Reading a Helical Minibinder Against a DUF4258 Protein, Substitution by Substitution

Our target was a DUF4258 domain-containing protein from Campylobacterales, possibly one domain of a longer chain. Our binder was a helical minibinder of 76 residues. Every effect on binding I describe comes from a computed interface score, not a laboratory measurement, and the structures are models too.

The target sequence: MKYKLTGHAIDVMTSRGITIEWIERAVESPSFHTSISDFEEHFFKTIEEVSNWCLKVVVNPTSMKIVTAYFDRNMRKKGCKDEN

The starting binder: QSEKEEEKKLKKFRKIFYRYVKELYEDPDMNERIIRRYFKYFEKQLKKKNLSKKNKANFMKELEKEFDKLLKKVSQ

Predicted starting complex, target first:
């Protein structure tokens, strides 16, 4: 993948059980993504291995770094897509 | 069968591991803190995998060897 993991991102992946493979799926083939600013973009991907929970990956597209990742309960309720 | 499925899992894990070792080795801005975080991530992933004790022990040696090389590089 074209993004590098920050130290914080690696730490949260380790503690939350989020794999590199899931991160790569989310940024390379997202279910949905949205640009917040030049410094923040969100990628969302359903992860079959975790009951189709919605993985959110936060990226800084200017630095090309992954800032953090977590399973987003609100987006799971929305079917891992933009309802707006 | 079980052994064939274990070999597939190990091959996939090894492929991802060595891809990231290469990226870390080639990154001129890489530092010890980031390398140690990657080691902890891969160590935890290996321990969680449903693999034989022998295969886990053998691959853990590979992990340690490759990360020792990375740490030596950034200390220069």
């Amino acid at each position: 993948m074209k993004y590098k993991l920050t130290g914080h991102a690696i730490d949260v992946m380790t503690s939350r059980g989020i794999t590199i493979e899931w991160i790569e799926r989310a940024v390379e083939s997202p279910s949905f993504h949205t640009s917040i600013s030049d410094f923040e973009e969100h990628f969302f991907k359903t992860i079959e291995e975790v009951s189709n929970w919605c993985l959110k990956v936060v990226v800084n597209p200017t630095s090309m770094k992954i800032v953090t990742a977590y399973f987003d309960r609100n987006m799971r309720k929305k079917g891992c897509k933009d309802e707006n | 069968q079980s052994e064939k499925e274990e070999e597939k899992k190990l091959k996939k894990f090894r492929k991802i591991f060595y891809r990231y070792v290469k990226e870390l080795y080639e990154d001129p801005d890489m530092n010890e803190r980031i390398i140690r975080r990657y080691f902890k991530y891969f160590e935890k992933q290996l321990k969680k995998k449903n693999l034989s004790k022998k295969n886990k022990a053998n691959f853990m040696k590979e992990l340690e060897k490759e990360f020792d090389k990375l740490l030596k590089k950034v200390s220069q």

In the starting model, two binder helices did most of the work. On helix 1, K12 and R19 made salt bridges with the target's E21 and E24, while Y20 packed against the target's I20 and hydrogen-bonded to E24. In the loop that followed, D27 paired with the target's K4. On helix 2, R37 lay over the target's G7, I10 and D11, with a salt bridge to D11. Y38 covered L5 and I10, Y41 sat among M13, T19 and I20 with a hydrogen bond to the backbone of I20, F42 also packed on I20, and K44 met T14. So the binder faced a greasy patch edged with acidic residues. In each round, substitutions were made on the best design so far, which I'll call the parent.

Round one brought Y38W + Y41I, both on helix 2. The pair was computed to be strongly unfavorable, and the parent stayed. In the parent, Y38 covered the target's L5 and I10, while Y41 packed on M13, T19 and I20 and hydrogen-bonded to I20's backbone. The variant's model settled on no reliable pose, so its new contacts can't be read. One plausible factor is that isoleucine has no polar group to replace tyrosine's hydrogen bond.

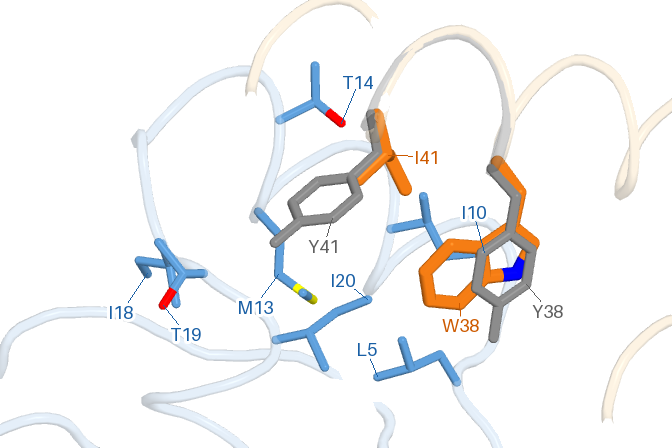
Y38W and Y41I laid onto the earlier design's pose, with the old side chains gray, the new ones orange, and target residues including L5, M13 and I20 blue. Dashes in these pictures mark polar contacts in a single prediction; the text goes by what most predictions agree on, which may be fewer bonds.

Round two was K12H + R37W + Q45T. It scored far below the parent, which was kept. K12 had paired with the target's E21, R37 with D11, and Q45 had only grazed T19. Again the predicted placement was too uncertain to interpret. Tryptophan carries no charge to offer D11, and histidine is a less dependable positive charge than lysine, which may have contributed.

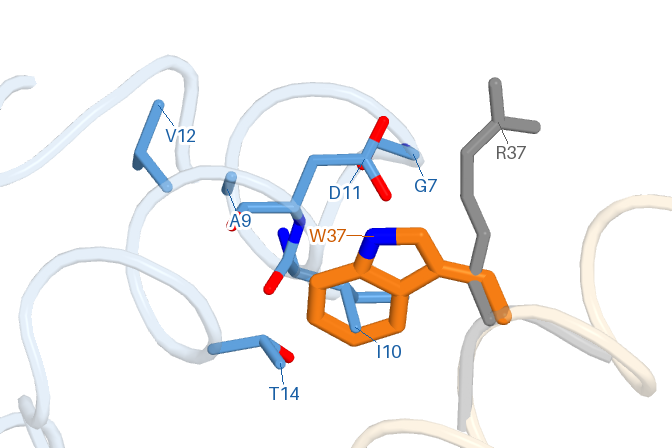
R37W laid onto the earlier design's pose, near target residues G7, I10 and D11.

In round three the substitutions were Y20W + Q45P. They underperformed in silico by a wide margin, leaving the parent in place. Y20 had combined packing on the target's I20 with a hydrogen bond to E24; Q45 made only a marginal contact with T19. No trustworthy pose came out. Proline commonly disrupts helices, and Q45 lies within helix 2, so that substitution may have hurt, but the pair can't be untangled.

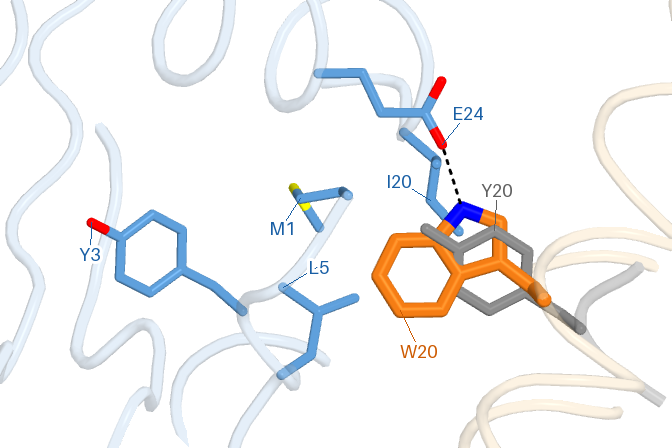
Y20W on helix 1, near target residues I20 and E24.

Round four paired I16H on helix 1 with Y41W on helix 2. This combination was predicted to destabilize the complex severely, and it was dropped. I16 had lightly touched the target's I20 and E21, and Y41 had its packing and its backbone hydrogen bond at I20. The variant's position was unresolved. Tryptophan is aromatic like tyrosine but bulkier and without the hydroxyl, so the site may not suit just any ring.

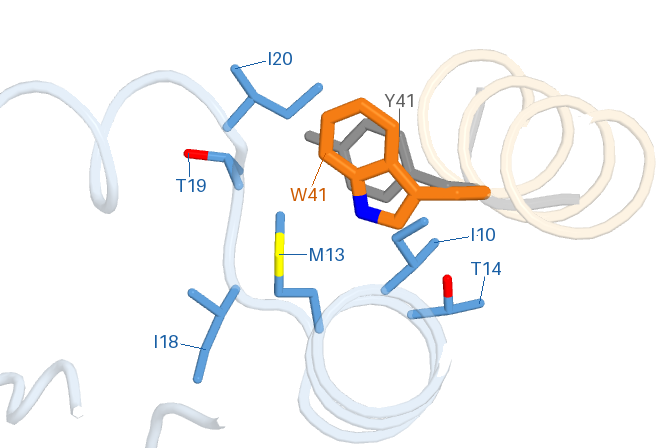
Y41W laid onto the earlier design's pose, near target residues M13, T19 and I20.

Round five tried K12R + D29E, two substitutions that preserved charge. Together they outperformed the parent in silico and became the new parent. R12 kept the salt bridge to the target's E21, although it also came near the target's R25, a like charge. Residue 29, in the loop, had no lasting target contact before or after. Arginine can spread its charge over a larger group than lysine, which may have helped, but the gain belongs to the pair.

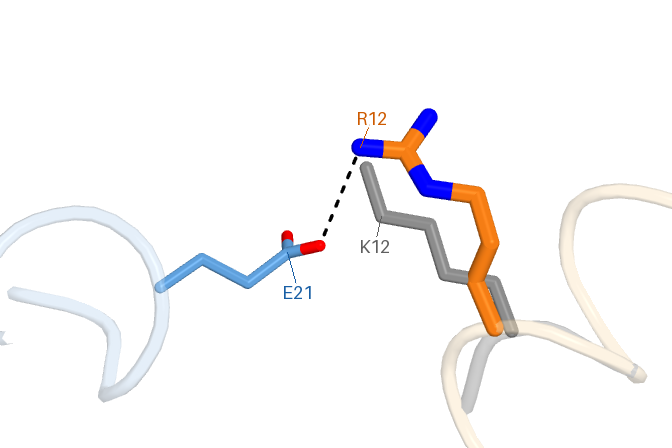
K12R on helix 1, facing target residue E21.

Round six took that parent and made R12L + Y20Q + Q45R. The result scored far below it and was not carried forward. L12 lost the salt bridge to the target's E21 and touched nothing steadily. Q20 still packed on I20 but no longer hydrogen-bonded to E24. R45 did gain packing on T19 and a salt bridge of its own to E21, yet the whole binder shifted. A charge regained from a new position apparently didn't make up for the other changes.

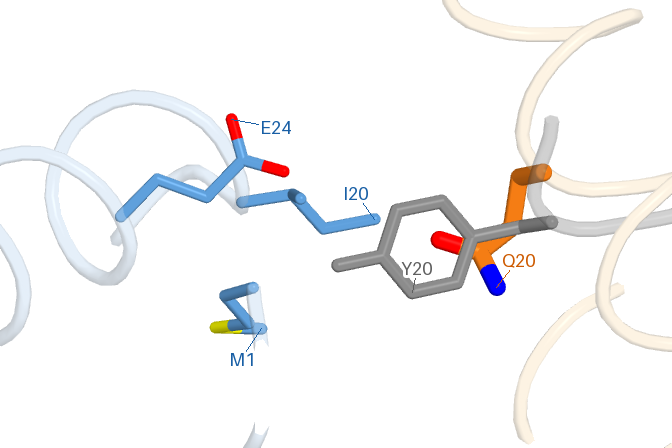
Y20Q on helix 1, near target residues M1, I20 and E24.

Round seven was D27W + R37A. It was computed to be very unfavorable, so the parent held. Both residues had made salt bridges, D27 with the target's K4 and R37 with D11. Neither replacement has a charge, and the model gave no dependable pose. Losing two charge pairs at once is a reasonable suspect.

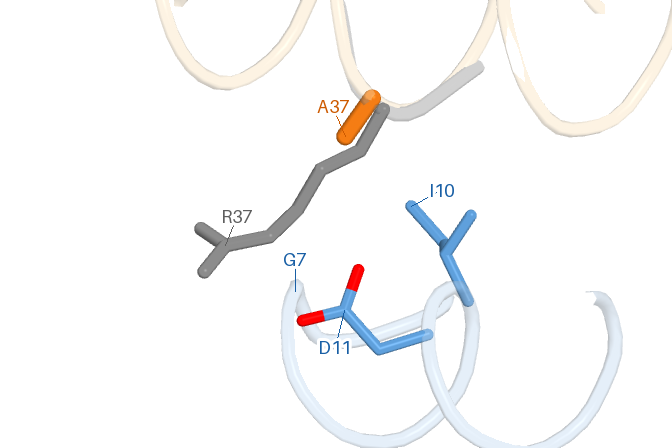
R37A laid onto the earlier design's pose, near target residues G7, I10 and D11.

Round eight kept the focus on helix 2, with R37Y + K48I. The variant underperformed heavily in silico and was set aside. R37 had packed on G7, I10 and D11 of the target as well as pairing with D11; K48 had only brushed G17. The pose could not be pinned down. Tyrosine can pack, but it can't supply arginine's positive charge, which fits the earlier results at 37.

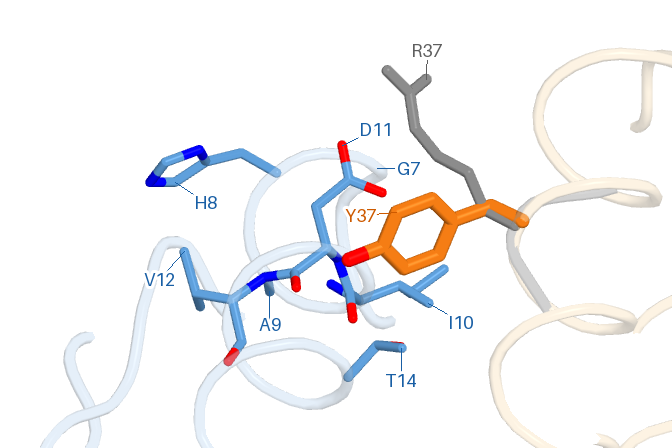
R37Y laid onto the earlier design's pose, near target residues G7, I10 and D11.

Round nine substituted F42Y + Q45L. It was predicted to destabilize the complex by a large margin, and the parent remained. F42 had packed on the target's I20, and Q45 had barely met T19. With no reliable placement for the variant, the contacts don't explain the drop. A hydroxyl added to a greasy contact is one possible cost.

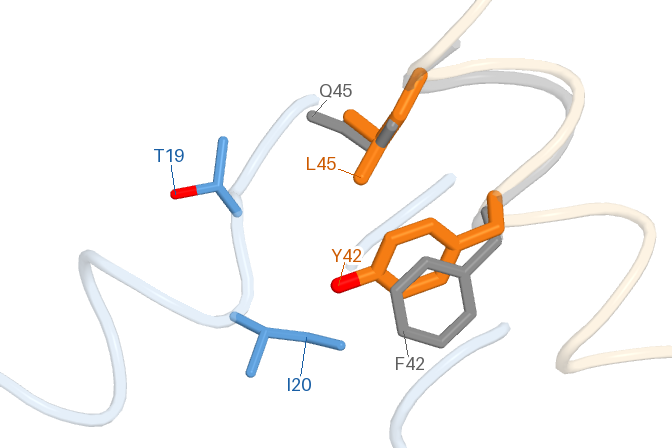
F42Y and Q45L on helix 2, near target residues T19 and I20.

Round ten combined R37S + Y38F + K48I. It scored far below the parent and went no further. R37 had its packing and its salt bridge to the target's D11, Y38 lay on L5 and I10, and K48 made a minor contact with G17. The model was again unsettled. Serine is short and uncharged, so it probably couldn't replace arginine, but three substitutions share this result.

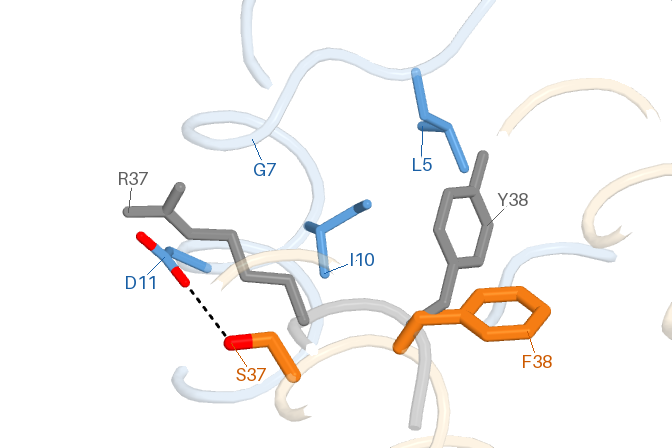
R37S and Y38F on helix 2, near target residues L5, G7, I10 and D11.

Round eleven repeated R37S + Y38F, this time with V74L on helix 3. This too was computed to be strongly unfavorable, and the parent stood. V74 had no steady contact with the target, while R37 and Y38 had the same roles as before. No clear pose emerged. Since the two rounds shared R37S and Y38F, that pair looks the likelier source of trouble, though neither member was isolated.

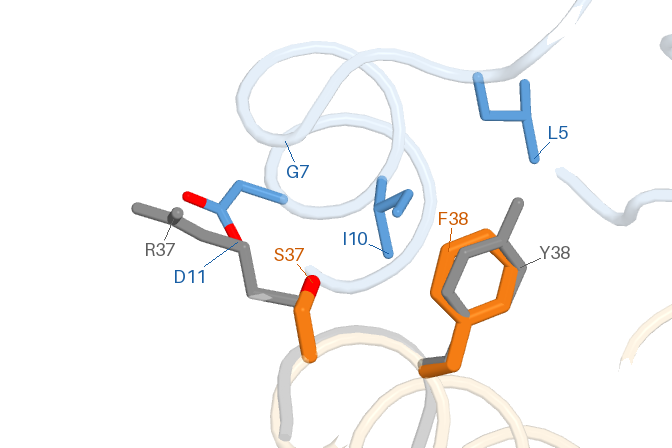
Y38F and R37S laid onto the earlier design's pose, near target residues L5, G7, I10 and D11.

Round twelve introduced Y20R + K44V + K48H. The trio was predicted to stabilize the complex relative to the parent, and all three were carried forward. R20 still packed on the target's I20 and exchanged the hydrogen bond to E24 for a salt bridge. V44 gave up the hydrogen bond to T14's backbone but kept packing on T14. H48 lost a glancing touch, and D27 now packed on the target's K4. A positive charge facing E24 makes sense, but it can't be given sole credit.

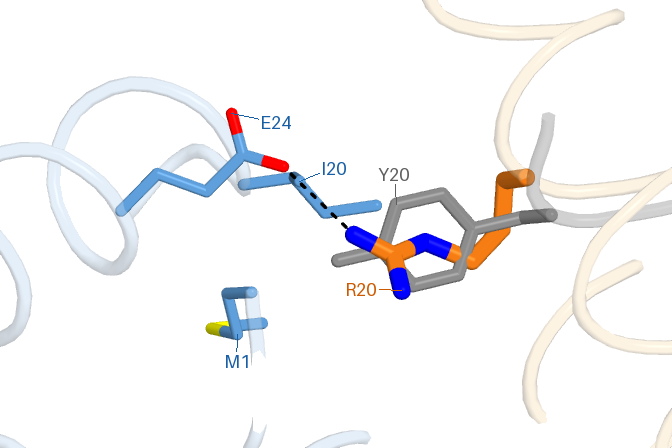
Y20R on helix 1, near target residues M1, I20 and E24.

Round thirteen tested I16T + R37S on this new parent. It fell far short in silico, and the parent was retained. Here the contacts were readable. T16 replaced packing on the target's E21 with a hydrogen bond. S37 kept I10 and a hydrogen bond to D11, but lost G7 and the salt bridge. R33 stepped in, packing on G7 and pairing with D11, while R12 lost its pairing with E21. So a substitute charge at D11 was apparently not enough.

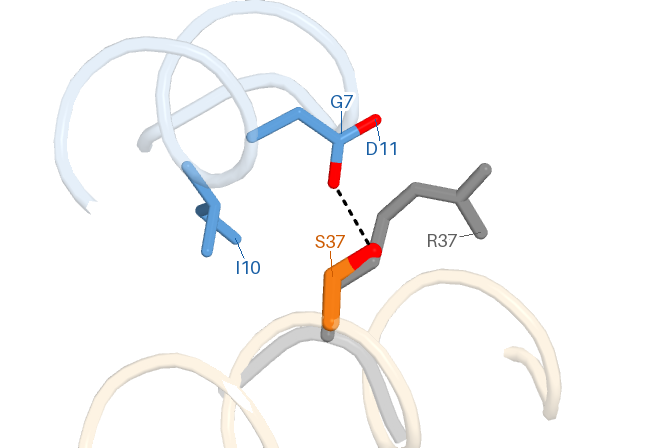
R37S on helix 2, near target residues G7, I10 and D11.

Round fourteen made E3K + R20Y, the second returning position 20 to tyrosine. The pair outperformed the parent in silico, so both were kept. Y20 packed on the target's I20 and hydrogen-bonded to E24 once more, in place of the salt bridge. K3 touched nothing steadily, as E3 had before it, and D27 lost its packing on K4. The contacts don't account for the gain, and nothing here separates the two substitutions.

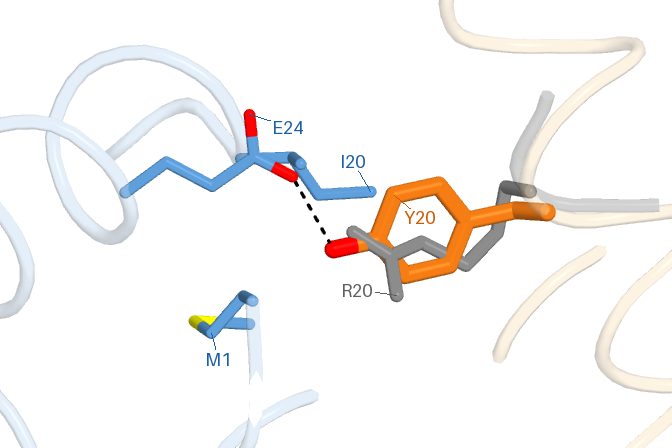
R20Y on helix 1, near target residues M1, I20 and E24.

Round fifteen was K9E + R33Y + L46A. It scored level with the parent and was not adopted. None of the three original residues had a steady target contact. Y33 gained packing on the target's G7, while E9 and A46 added nothing. One small extra contact evidently brought no clear benefit in this company.

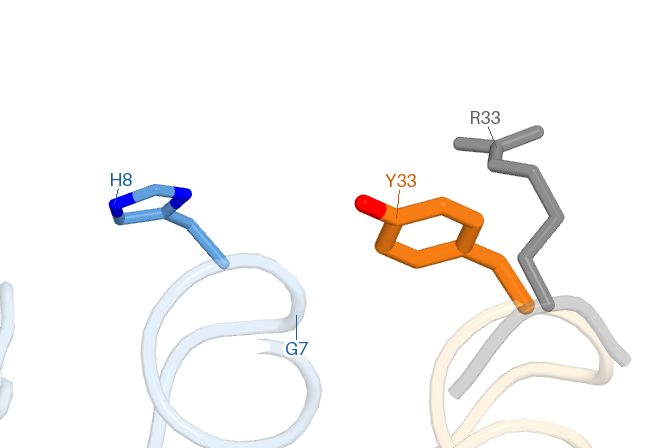
R33Y on helix 2, near target residues G7 and H8.

Round sixteen set R12F on helix 1 beside Y41H on helix 2. The variant was computed to be far less favorable than the parent, which stayed. F12 packed on the target's E21 but lost the salt bridge. H41 kept M13 and I20, lost T19, and swapped its hydrogen bond at I20's backbone for one to T14. Nearby, Y20, Y38 and Q45 picked up packing, while I16 lost I20. An uncharged ring is a poor replacement for a positive charge beside E21, though both substitutions may have counted.

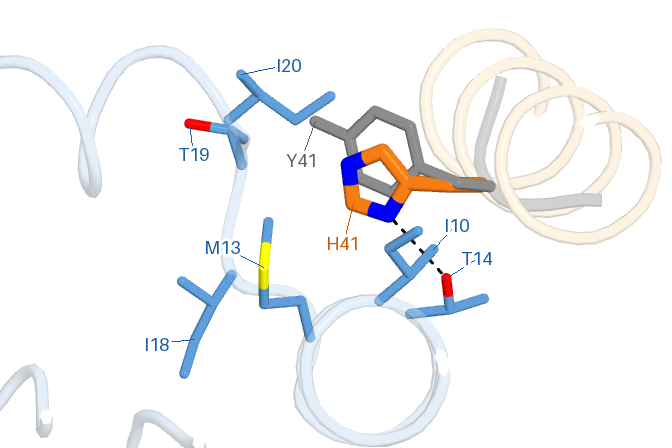
Y41H on helix 2, near target residues M13, T14, T19 and I20.

Round seventeen returned to R33Y, now with I34T + K49S. This version underperformed the parent in silico, plainly but not drastically, and was discarded. Y33 only skimmed the target's G7 and D11. T34 kept a faint touch on I10 but lost the one on G7, and residue 49 had no steady contact either way. Trading isoleucine for the smaller, more polar threonine may have cost something, but the contact changes were too slight to settle it.

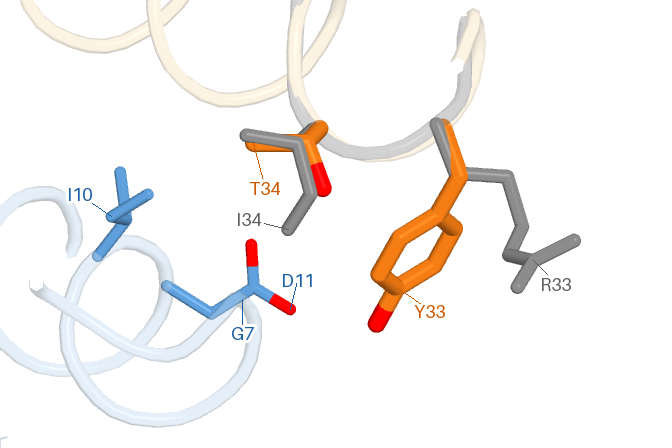
I34T and R33Y on helix 2, near target residues G7, I10 and D11.

Round eighteen joined D27Q + Y41H + F42Y. It was predicted to destabilize the complex greatly, and the parent was kept. Q27 lost the salt bridge to the target's K4, leaving a faint touch. H41 again lost T19 and bonded to T14 rather than I20's backbone. Y42 still packed on I20, so lost packing there can't be the explanation. Glutamine's lack of charge opposite K4 is one likely cost among three substitutions.

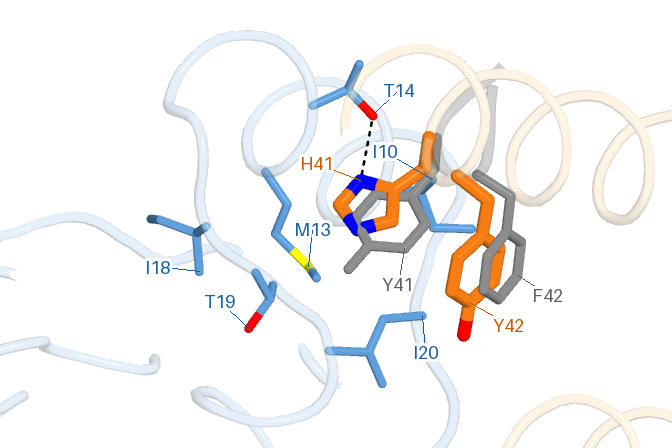
Y41H and F42Y on helix 2, near target residues M13, T14, T19 and I20.

That was the last round. The best design overall was the parent from round fourteen, predicted to be far better than the start. It carried E3K, K12R, D29E, K44V and K48H, with tyrosine back at position 20.

The final binder: QSKKEEEKKLKRFRKIFYRYVKELYEDPEMNERIIRRYFKYFEVQLKHKNLSKKNKANFMKELEKEFDKLLKKVSQ

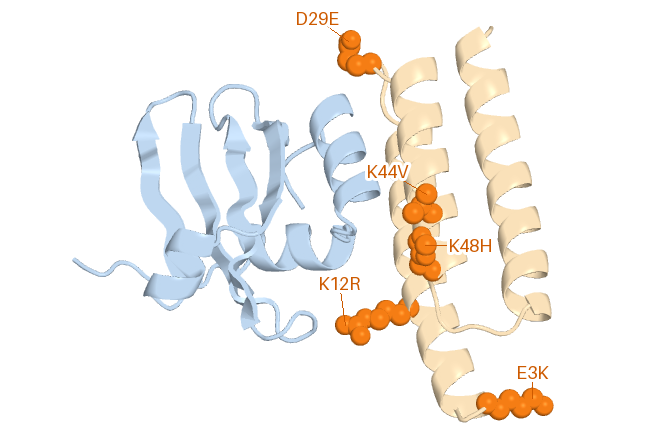
The whole final complex, with the target pale blue, the binder pale orange, and side chains that differ from the start shown as orange spheres.

So what does this target want from a binder? The predictions favor positive charge opposite its acidic residues. At position 12, arginine beside E21 was in a winning pair, while histidine, leucine and phenylalanine all appeared in heavy losses. At 37, tryptophan, alanine, tyrosine and serine all came with large drops, so arginine over G7, I10 and D11 looks worth keeping. R19, facing E24, was never tested. At 27, an acid opposite K4 is favored over tryptophan or glutamine.

For the greasy patch, the predictions favor tyrosine at 41, where isoleucine, tryptophan and histidine all fared badly, and tyrosine at 38 over tryptophan or phenylalanine. Phenylalanine at 42 held up against tyrosine. Position 20 was more forgiving: tyrosine and arginine both featured in improvements, while tryptophan and glutamine appeared only in losses. Valine at 44, packing on T14, came in with a winning set.

What to avoid, on these predictions, is stripping charge from the salt bridges or treating the tyrosines as interchangeable with other rings. The doubt is that no substitution was ever tried alone, so these are patterns across combinations, not separate proofs. Whether the design binds at all remains for experiment to show.